# A nanobody against a bacterial toxin

The target is a bacterial toxin, or possibly one domain of it: MKTIVWDNEKNLKLKAERGVSFEDVLFHIMRGDILDLLGHPGKKHKHQQLMVVRINDYAYLVPFVETENEILLKTIIPSRKATKNYLSEDE

The starting nanobody, numbered sequentially along its chain, is: QLQLVESGGGLVQAGGSMRLSCAASGSIIGYLMGWHRQAPGKQRELVAAISNDVTSYDDSVKGRFTISRDNTKNTVYLQMNSLKVEDTAVYYCARFEIGRDVPIYWGQGTQVTVSS

Backbone model:
């Protein structure tokens, strides 16, 4: 299948600025905390997608690019809207 | 038709060590692999995950457990050191794929019992 990869400098910035890392994303993917997978609109970006991932009772948007052999994680965006929509009491 | 077969479980005294193996019937290259455990009366929980050479661990096992893999043998390992009674559980090997509606592939599990 496909290897998950990321930019190491971006990862360091995310950890320093947002307190989350791509290792956190990897762990929560394996834990079964993918809440949704969303496609990007438009034909120009057919291989770019968005994960909604639960980390520590909060929802994060994780844009990624999928190629034949890789899934490249681009960033990790905390989302109050996704937290409300996906992590209500019905979770 | 992927099969994951865990082995290496058994009875061990607290403070001891044990190594679990997970033999896959197909390639593990490029897959997310992990070990989960389920103690009596508890939900199954992720213990350790590996993608290529990147590893991640639950806080309860950091510094004590090491996940590794041998791609030539299609085998994933869990080295467990400094075992505690709280580590008693059935340990499951898992393979994960990113995708909507793609299930996690599970092994049958191997029992680890840590006696005081």
């Amino acid at each position: 299948m496909k290897t998950i990869v990321w930019d190491n400098e971006k990862n360091l910035k995310l950890k320093a600025e947002r307190g989350v890392s791509f290792e956190d994303v990897l762990f929560h993917i394996m834990r079964g905390d993918i809440l949704d997978l969303l496609g990007h609109p438009g034909k120009k970006h057919k291989h770019q997608q968005l994960m909604v991932v639960r980390i520590n009772d909060y929802a994060y948007l994780v844009p990624f690019v999928e190629t034949e052999n890789e899934i490249l994680l681009k960033t990790i965006i905390p989302s109050r809207k996704a937290t409300k929509n996906y992590l209500s009491e019905d979770e | 038709q992927l099969q994951l077969v865990e082995s290496g479980g058994g009875l061990v005294q607290a403070g001891g060590s044990m190594r679990l193996s997970c033999a896959a019937s197909g390639s593990i290259i490029g897959y997310l692999m992990g070990w989960h455990r389920q103690a009596p009366g508890k939900q199954r929980e992720l213990v350790a995950a590996i993608s290529n050479d990147v590893t991640s661990y639950d806080d309860s096992v950091k510094g004590r457990f090491t996940i590794s893999r041998d791609n030539t043998k299609n085998t994933v390992y869990l080295q467990m050191n400094s075992l505690k009674v709280e580590d008693t559980a059935v340990y499951y090997c898992a393979r994960f794929e990113i995708g909507r509606d793609v299930p996690i592939y599970w092994g049958q599990g191997t029992q680890v019992t840590v006696s005081s």

Every structure and outcome below reflects a computed view of the interface, and none comes from an experiment.

## CDR1, CDR2 and the target's N-terminal strand

What G30N in CDR1 produces is essentially unaltered predicted binding. Neither this mutant nor the starting nanobody can be placed reliably on the target, so there are no contacts to compare. The starting sequence remains the template.

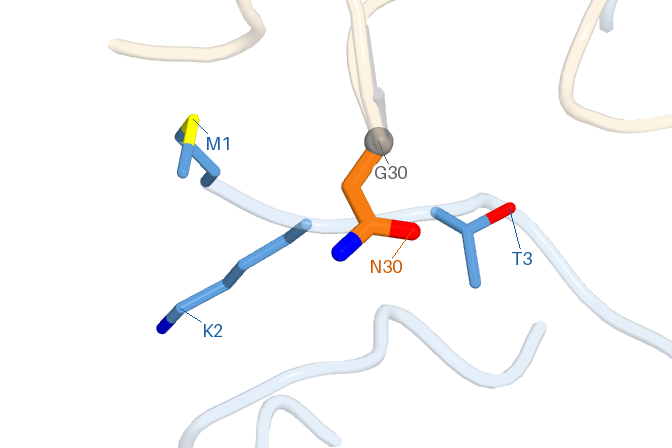
G30N is shown near target M1, K2 and T3, with the old residue gray, the new one orange and the target's residues blue. Throughout, dashed lines are the polar contacts of just the one model drawn; the text follows the consensus of the predictions, so the two can differ.

Where S51Q is made in CDR2, predicted affinity climbs sharply. The nanobody now has a defined pose, with Q51 lying against target strand residues T3 and I4 and hydrogen bonding to the I4 backbone. Glutamine probably reaches a strand edge that serine is too short to engage. This mutant becomes the template.

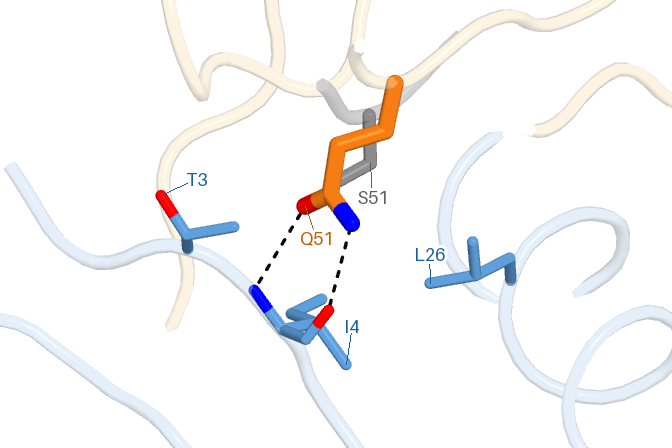
S51Q is shown with target T3, I4 and L26.

For the L32I mutant in CDR1, the modelled interface binds far worse. L32 rests on target helix residues I29 and M30, whereas isoleucine meets I4, L26 and M30, and binder I98 picks up target I29. Branching next to the backbone may fit this surface poorly, even though the side chain remains hydrophobic. L32 stays.

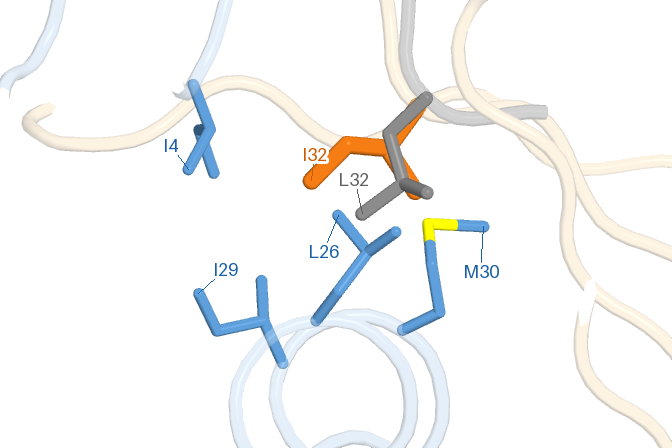
L32I is shown with target I4, L26, I29 and M30.

If we introduce Q51I/F96G, in CDR2 and CDR3, we see roughly steady predicted binding. Residue 51 gives up its hydrogen bond and moves to target W6, E23, L26 and F27. Residue 96, which covered target I29, M30 and I34, now only grazes M30. The pose shifts, bringing binder Y31 onto target K2 and T3 and switching the backbone hydrogen bond of binder G30 from T3 to I4. Gains may offset losses, and the template is unchanged.

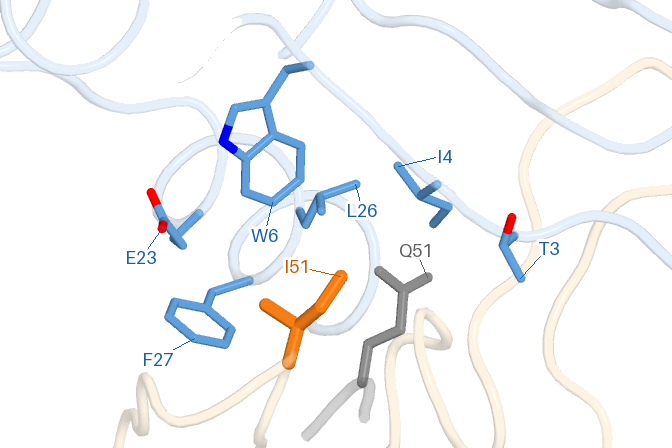
Q51I is shown with target T3, I4, W6, E23, L26 and F27.

## The hydrophobic strands and the helix face

What I98F in CDR3 produces is tighter predicted binding. Isoleucine reaches only target I71, while phenylalanine spans strand residues L37, M51, F64 and I71. The larger ring plausibly buries more of this hydrophobic patch, and F98 joins the template.

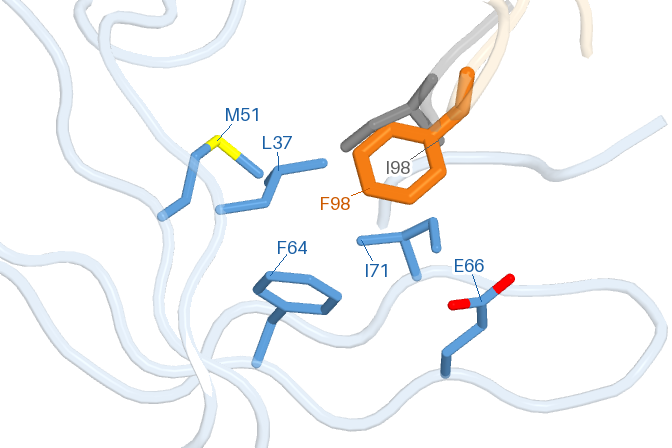
I98F is shown with target L37, M51, F64 and I71.

Where L32Y is made, computed affinity falls steeply. Leucine sits against target L26 and M30 in this template, but the tyrosine mutant has no dependable pose. A bulky ring with a polar tip may be hard to accommodate here, and the substitution is dropped.

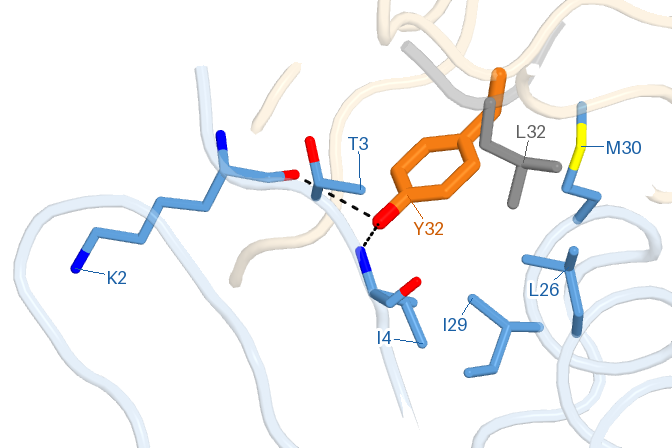
L32Y is shown with target I4, L26, I29 and M30.

The L32V mutant is predicted to bind far worse. Valine still touches target L26 and M30, although binder V54 loses its contact with L26. The shorter, β-branched side chain probably fills the space less well, so leucine is retained.

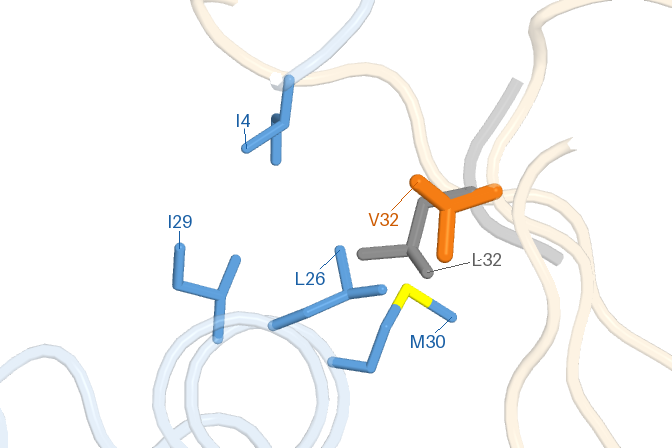
L32V is shown with target I4, L26, I29 and M30.

If we introduce L32F, we see much looser modelled binding. The ring keeps target L26 and M30 and adds I4, and CDR3 gains contacts too. However, binder G30 loses its hydrogen bond to target T3, and framework residue H36 loses both its packing and its hydrogen bond with target M30. The new contacts apparently cannot repay these losses, and the template stands.

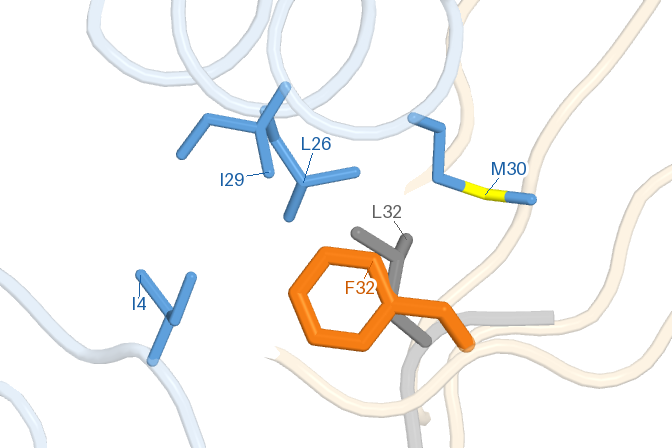
L32F is shown with target I4, L26, I29 and M30.

What F98D produces is much weaker predicted binding. The ring that covered target L37, M51, F64 and I71 is gone, and no reliable pose remains. Burying a carboxylate among nonpolar side chains would likely be costly. F98 is kept.

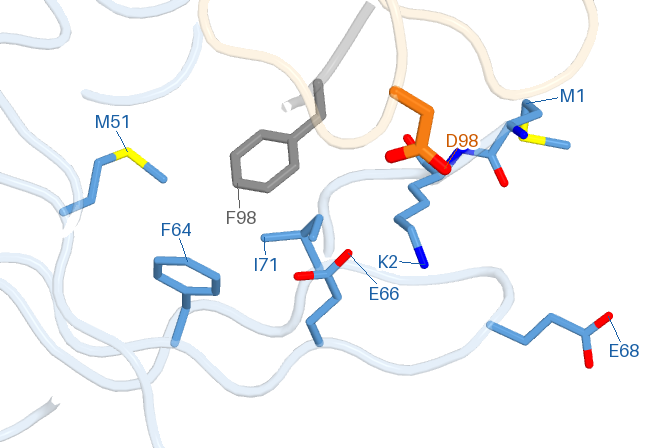
F98D is laid onto the template's pose near target M51, F64, E66 and I71.

## The loops around the interface rim

Where N52S/Y57G is made in CDR2, predicted affinity slips. N52 only brushes target T3 and serine makes no lasting contact, while residue 57 skims target F27 before and after. These faint contacts do not explain the decline, and neither substitution is kept.

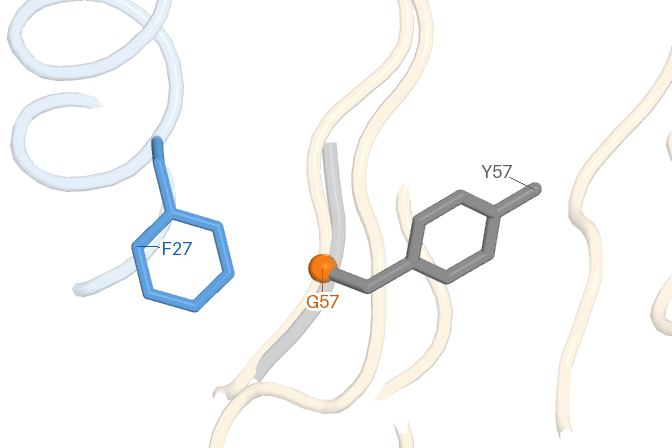
Y57G is shown with target F27.

For the I29V/F98H mutant, the computed interface binds far worse. In the template, binder I29 in CDR1 scarcely meets target M1 and F98 covers the hydrophobic strand patch; the mutant cannot be placed with confidence. The more polar histidine is the likelier cause, though the pair does not isolate it. Both are set aside.

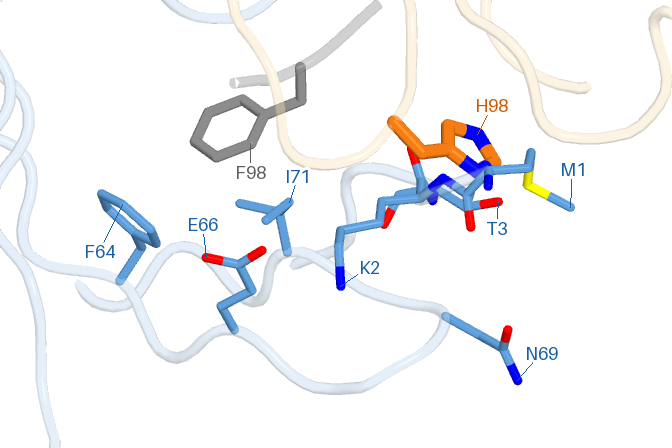
F98H is laid onto the template's pose near target F64, E66 and I71.

If we introduce G30L in CDR1, we see looser predicted binding. The backbone hydrogen bond to target T3 survives and leucine adds a contact with M1, so the contacts offer no explanation. Glycine may allow a loop shape that leucine strains, and it stays.

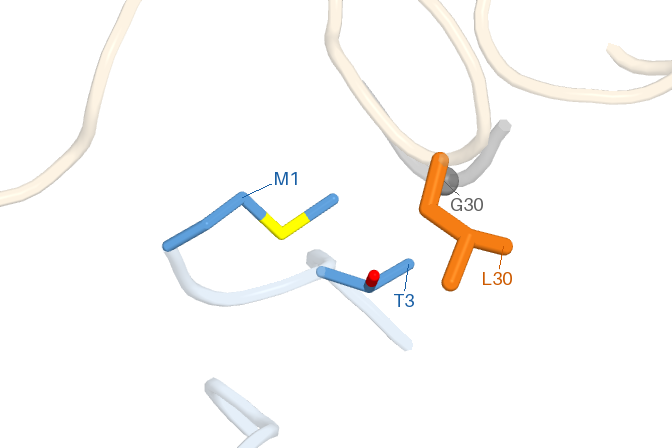
G30L is shown with target M1 and T3.

## The surface around target M30

What R95Y/F96L in CDR3 produces is tighter modelled binding. Residue 95 is marginal to target M30 in both forms, while residue 96 trades target I34 for M30 and keeps I29. Binder V102 now meets target I34, and binder I104 meets M30. The smaller leucine may let the loop settle closer, but neither substitution can be credited alone. Both enter the template.

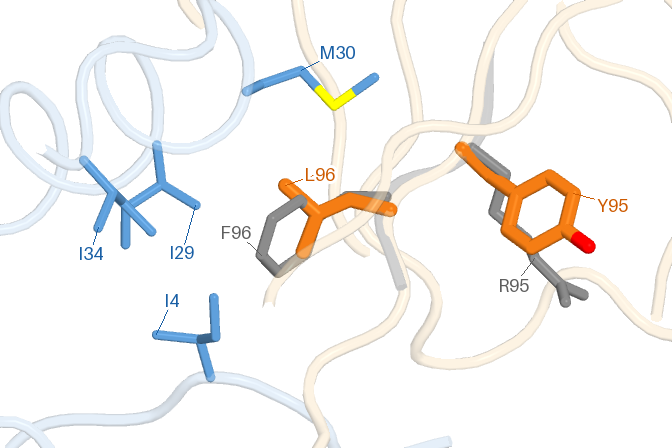
R95Y/F96L is shown with target I4, I29, M30 and I34.

Where S56M/A94Y is made, in CDR2 and CDR3, expected affinity drops sharply. M56 adds target L26 to the existing F27 contact, and Y94 presses on target M30, which alanine hardly reached. Meanwhile, binder H36 loses its hydrogen bond and packing with M30, and binder L32 loses target I29. Crowding at the helix is a plausible cause, and the pair is discarded.

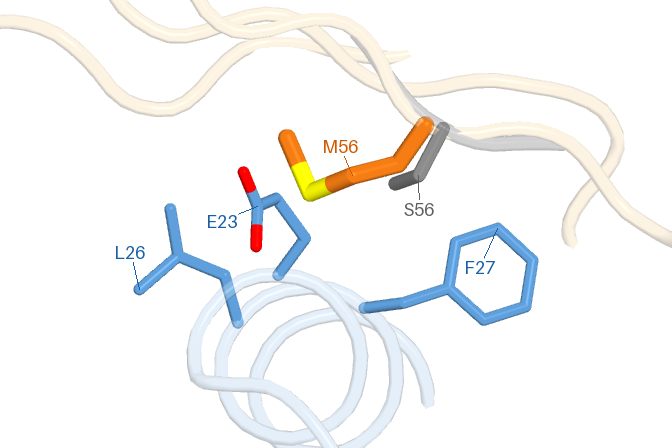
S56M is shown with target E23, L26 and F27.

For the A94M mutant, the predicted interface binds far worse. Methionine also turns a glancing contact with target M30 into a full one, but binder H36, L32 and Q51 lose their packing against target M30, I29 and L26, respectively. This single substitution suggests that bulk at position 94 is enough to unseat other contacts. Alanine remains.

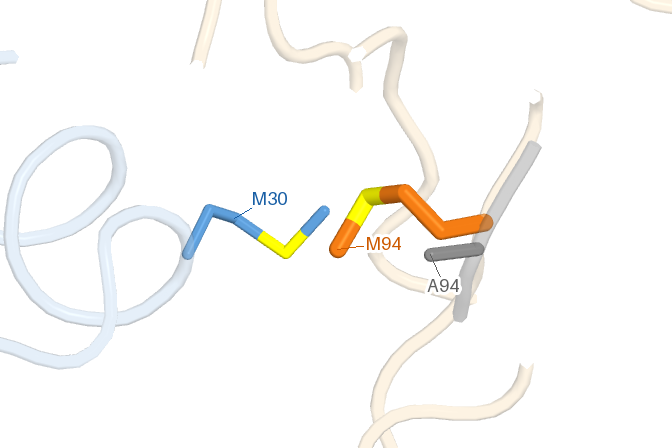
A94M is shown with target M30.

If we introduce L32Y into the current template, we see much looser computed binding. Leucine contacts target L26, I29 and M30; tyrosine gives up I29 but hydrogen bonds to the backbone of L26 and F27. Binder G30 loses its bond to target T3, and Q51 parts from target L26. The ring seems to make its new bonds at the expense of the surrounding fit, so it is not adopted.

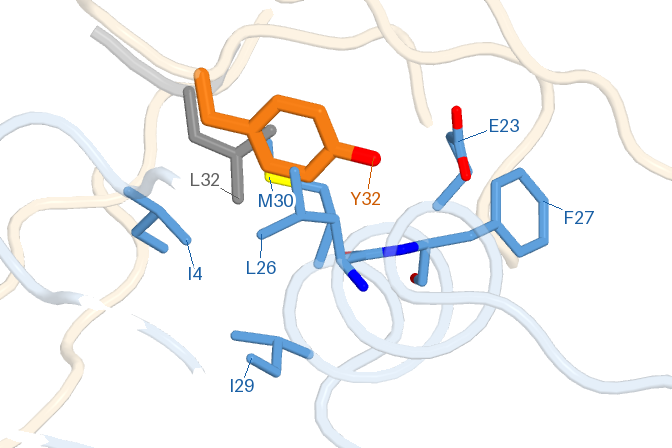
L32Y is shown with target L26, F27, I29 and M30.

What L32I produces in this template is weaker predicted binding. Isoleucine holds target L26 and M30 but misses I29, and the bond from binder G30 to target T3 is lost. Shape again seems to matter beyond hydrophobicity, and L32 stays.

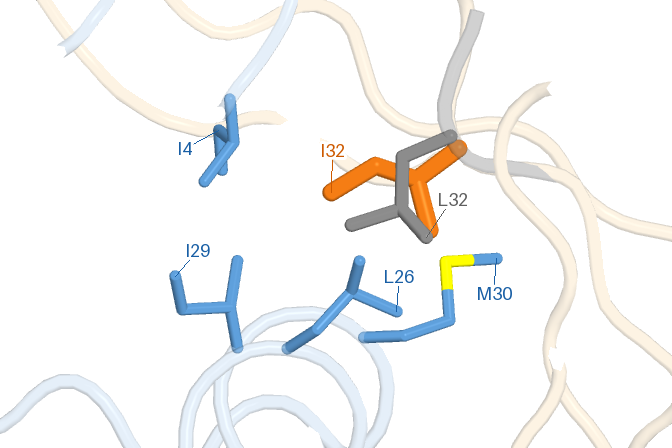
L32I is shown with target I4, L26, I29 and M30.

## CDR2 and the helix at target L26 and F27

Where Q51F/D101W is made, in CDR2 and CDR3, modelled affinity falls steeply. F51 retains target I4 and L26 but loses T3 and the hydrogen bond to I4. D101 only grazed target L37, whereas W101 lies against I4, I29, I34, M51 and I71. The pose shifts, and binder G30 loses its bond to target T3. Losing the strand bonds and accommodating tryptophan could each contribute, and neither substitution is kept.

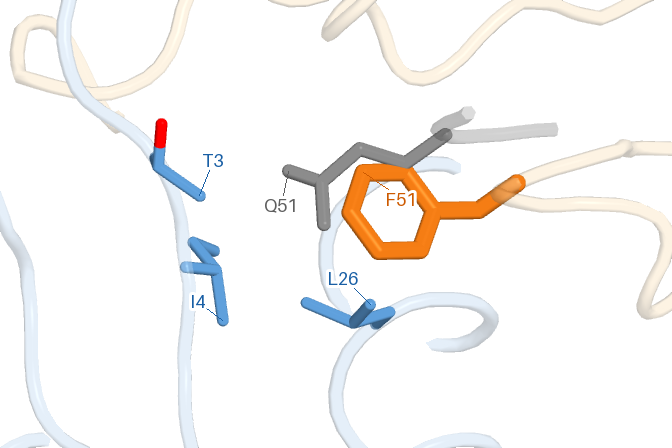
Q51F is shown with target T3, I4 and L26.

For the A49L mutant in CDR2, the predicted interface binds about the same. Alanine touches target M30, and leucine extends to L26 and F27 as well. In exchange, binder L32, Q51 and I104 lose contact with target I29, L26 and M30, respectively. The changes appear to cancel, and the template keeps A49.

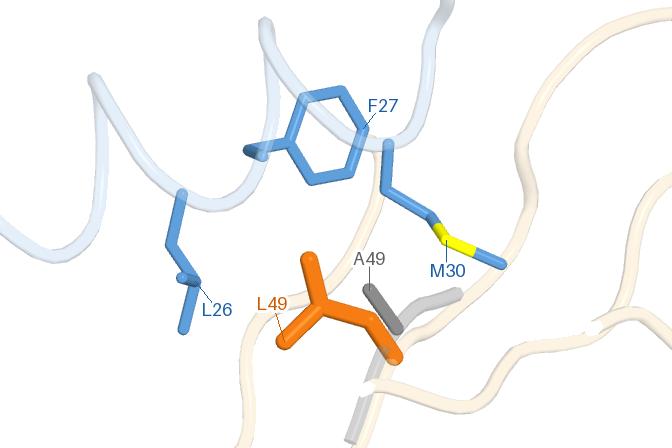
A49L is shown with target L26, F27 and M30.

## The interface as a whole

The best design carries S51Q/R95Y/F96L/I98F and is predicted to bind far better than the starting nanobody. Its sequence is: QLQLVESGGGLVQAGGSMRLSCAASGSIIGYLMGWHRQAPGKQRELVAAIQNDVTSYDDSVKGRFTISRDNTKNTVYLQMNSLKVEDTAVYYCAYLEFGRDVPIYWGQGTQVTVSS

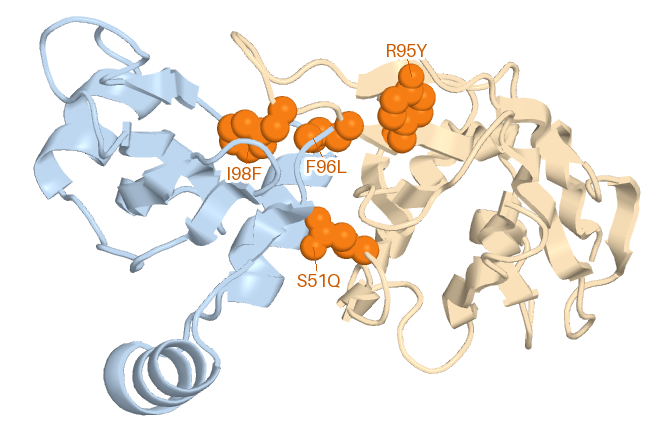
The final complex is shown with the target pale blue, the binder pale orange and the side chains that differ from the start as orange spheres.

The predictions favor a binder that hydrogen bonds to the target's N-terminal strand and covers the hydrophobic surfaces nearby. Binder Q51 and the G30 backbone supply the bonds to target I4 and T3. A nonpolar aromatic ring at binder position 98 suits the patch formed by target M51, F64 and I71. On the helix around target M30, the favored arrangement has leucine at binder position 32, L96 alongside Y95, and support from framework residues H36 and L46.

The predictions disfavor a negative charge, and probably polarity in general, at binder position 98. They also disfavor β-branched or aromatic residues at 32, leucine at 30 and bulk at 94. A larger side chain is expected to help on this target when it reaches more hydrophobic surface while leaving the strand hydrogen bonds and the packing around M30 in place.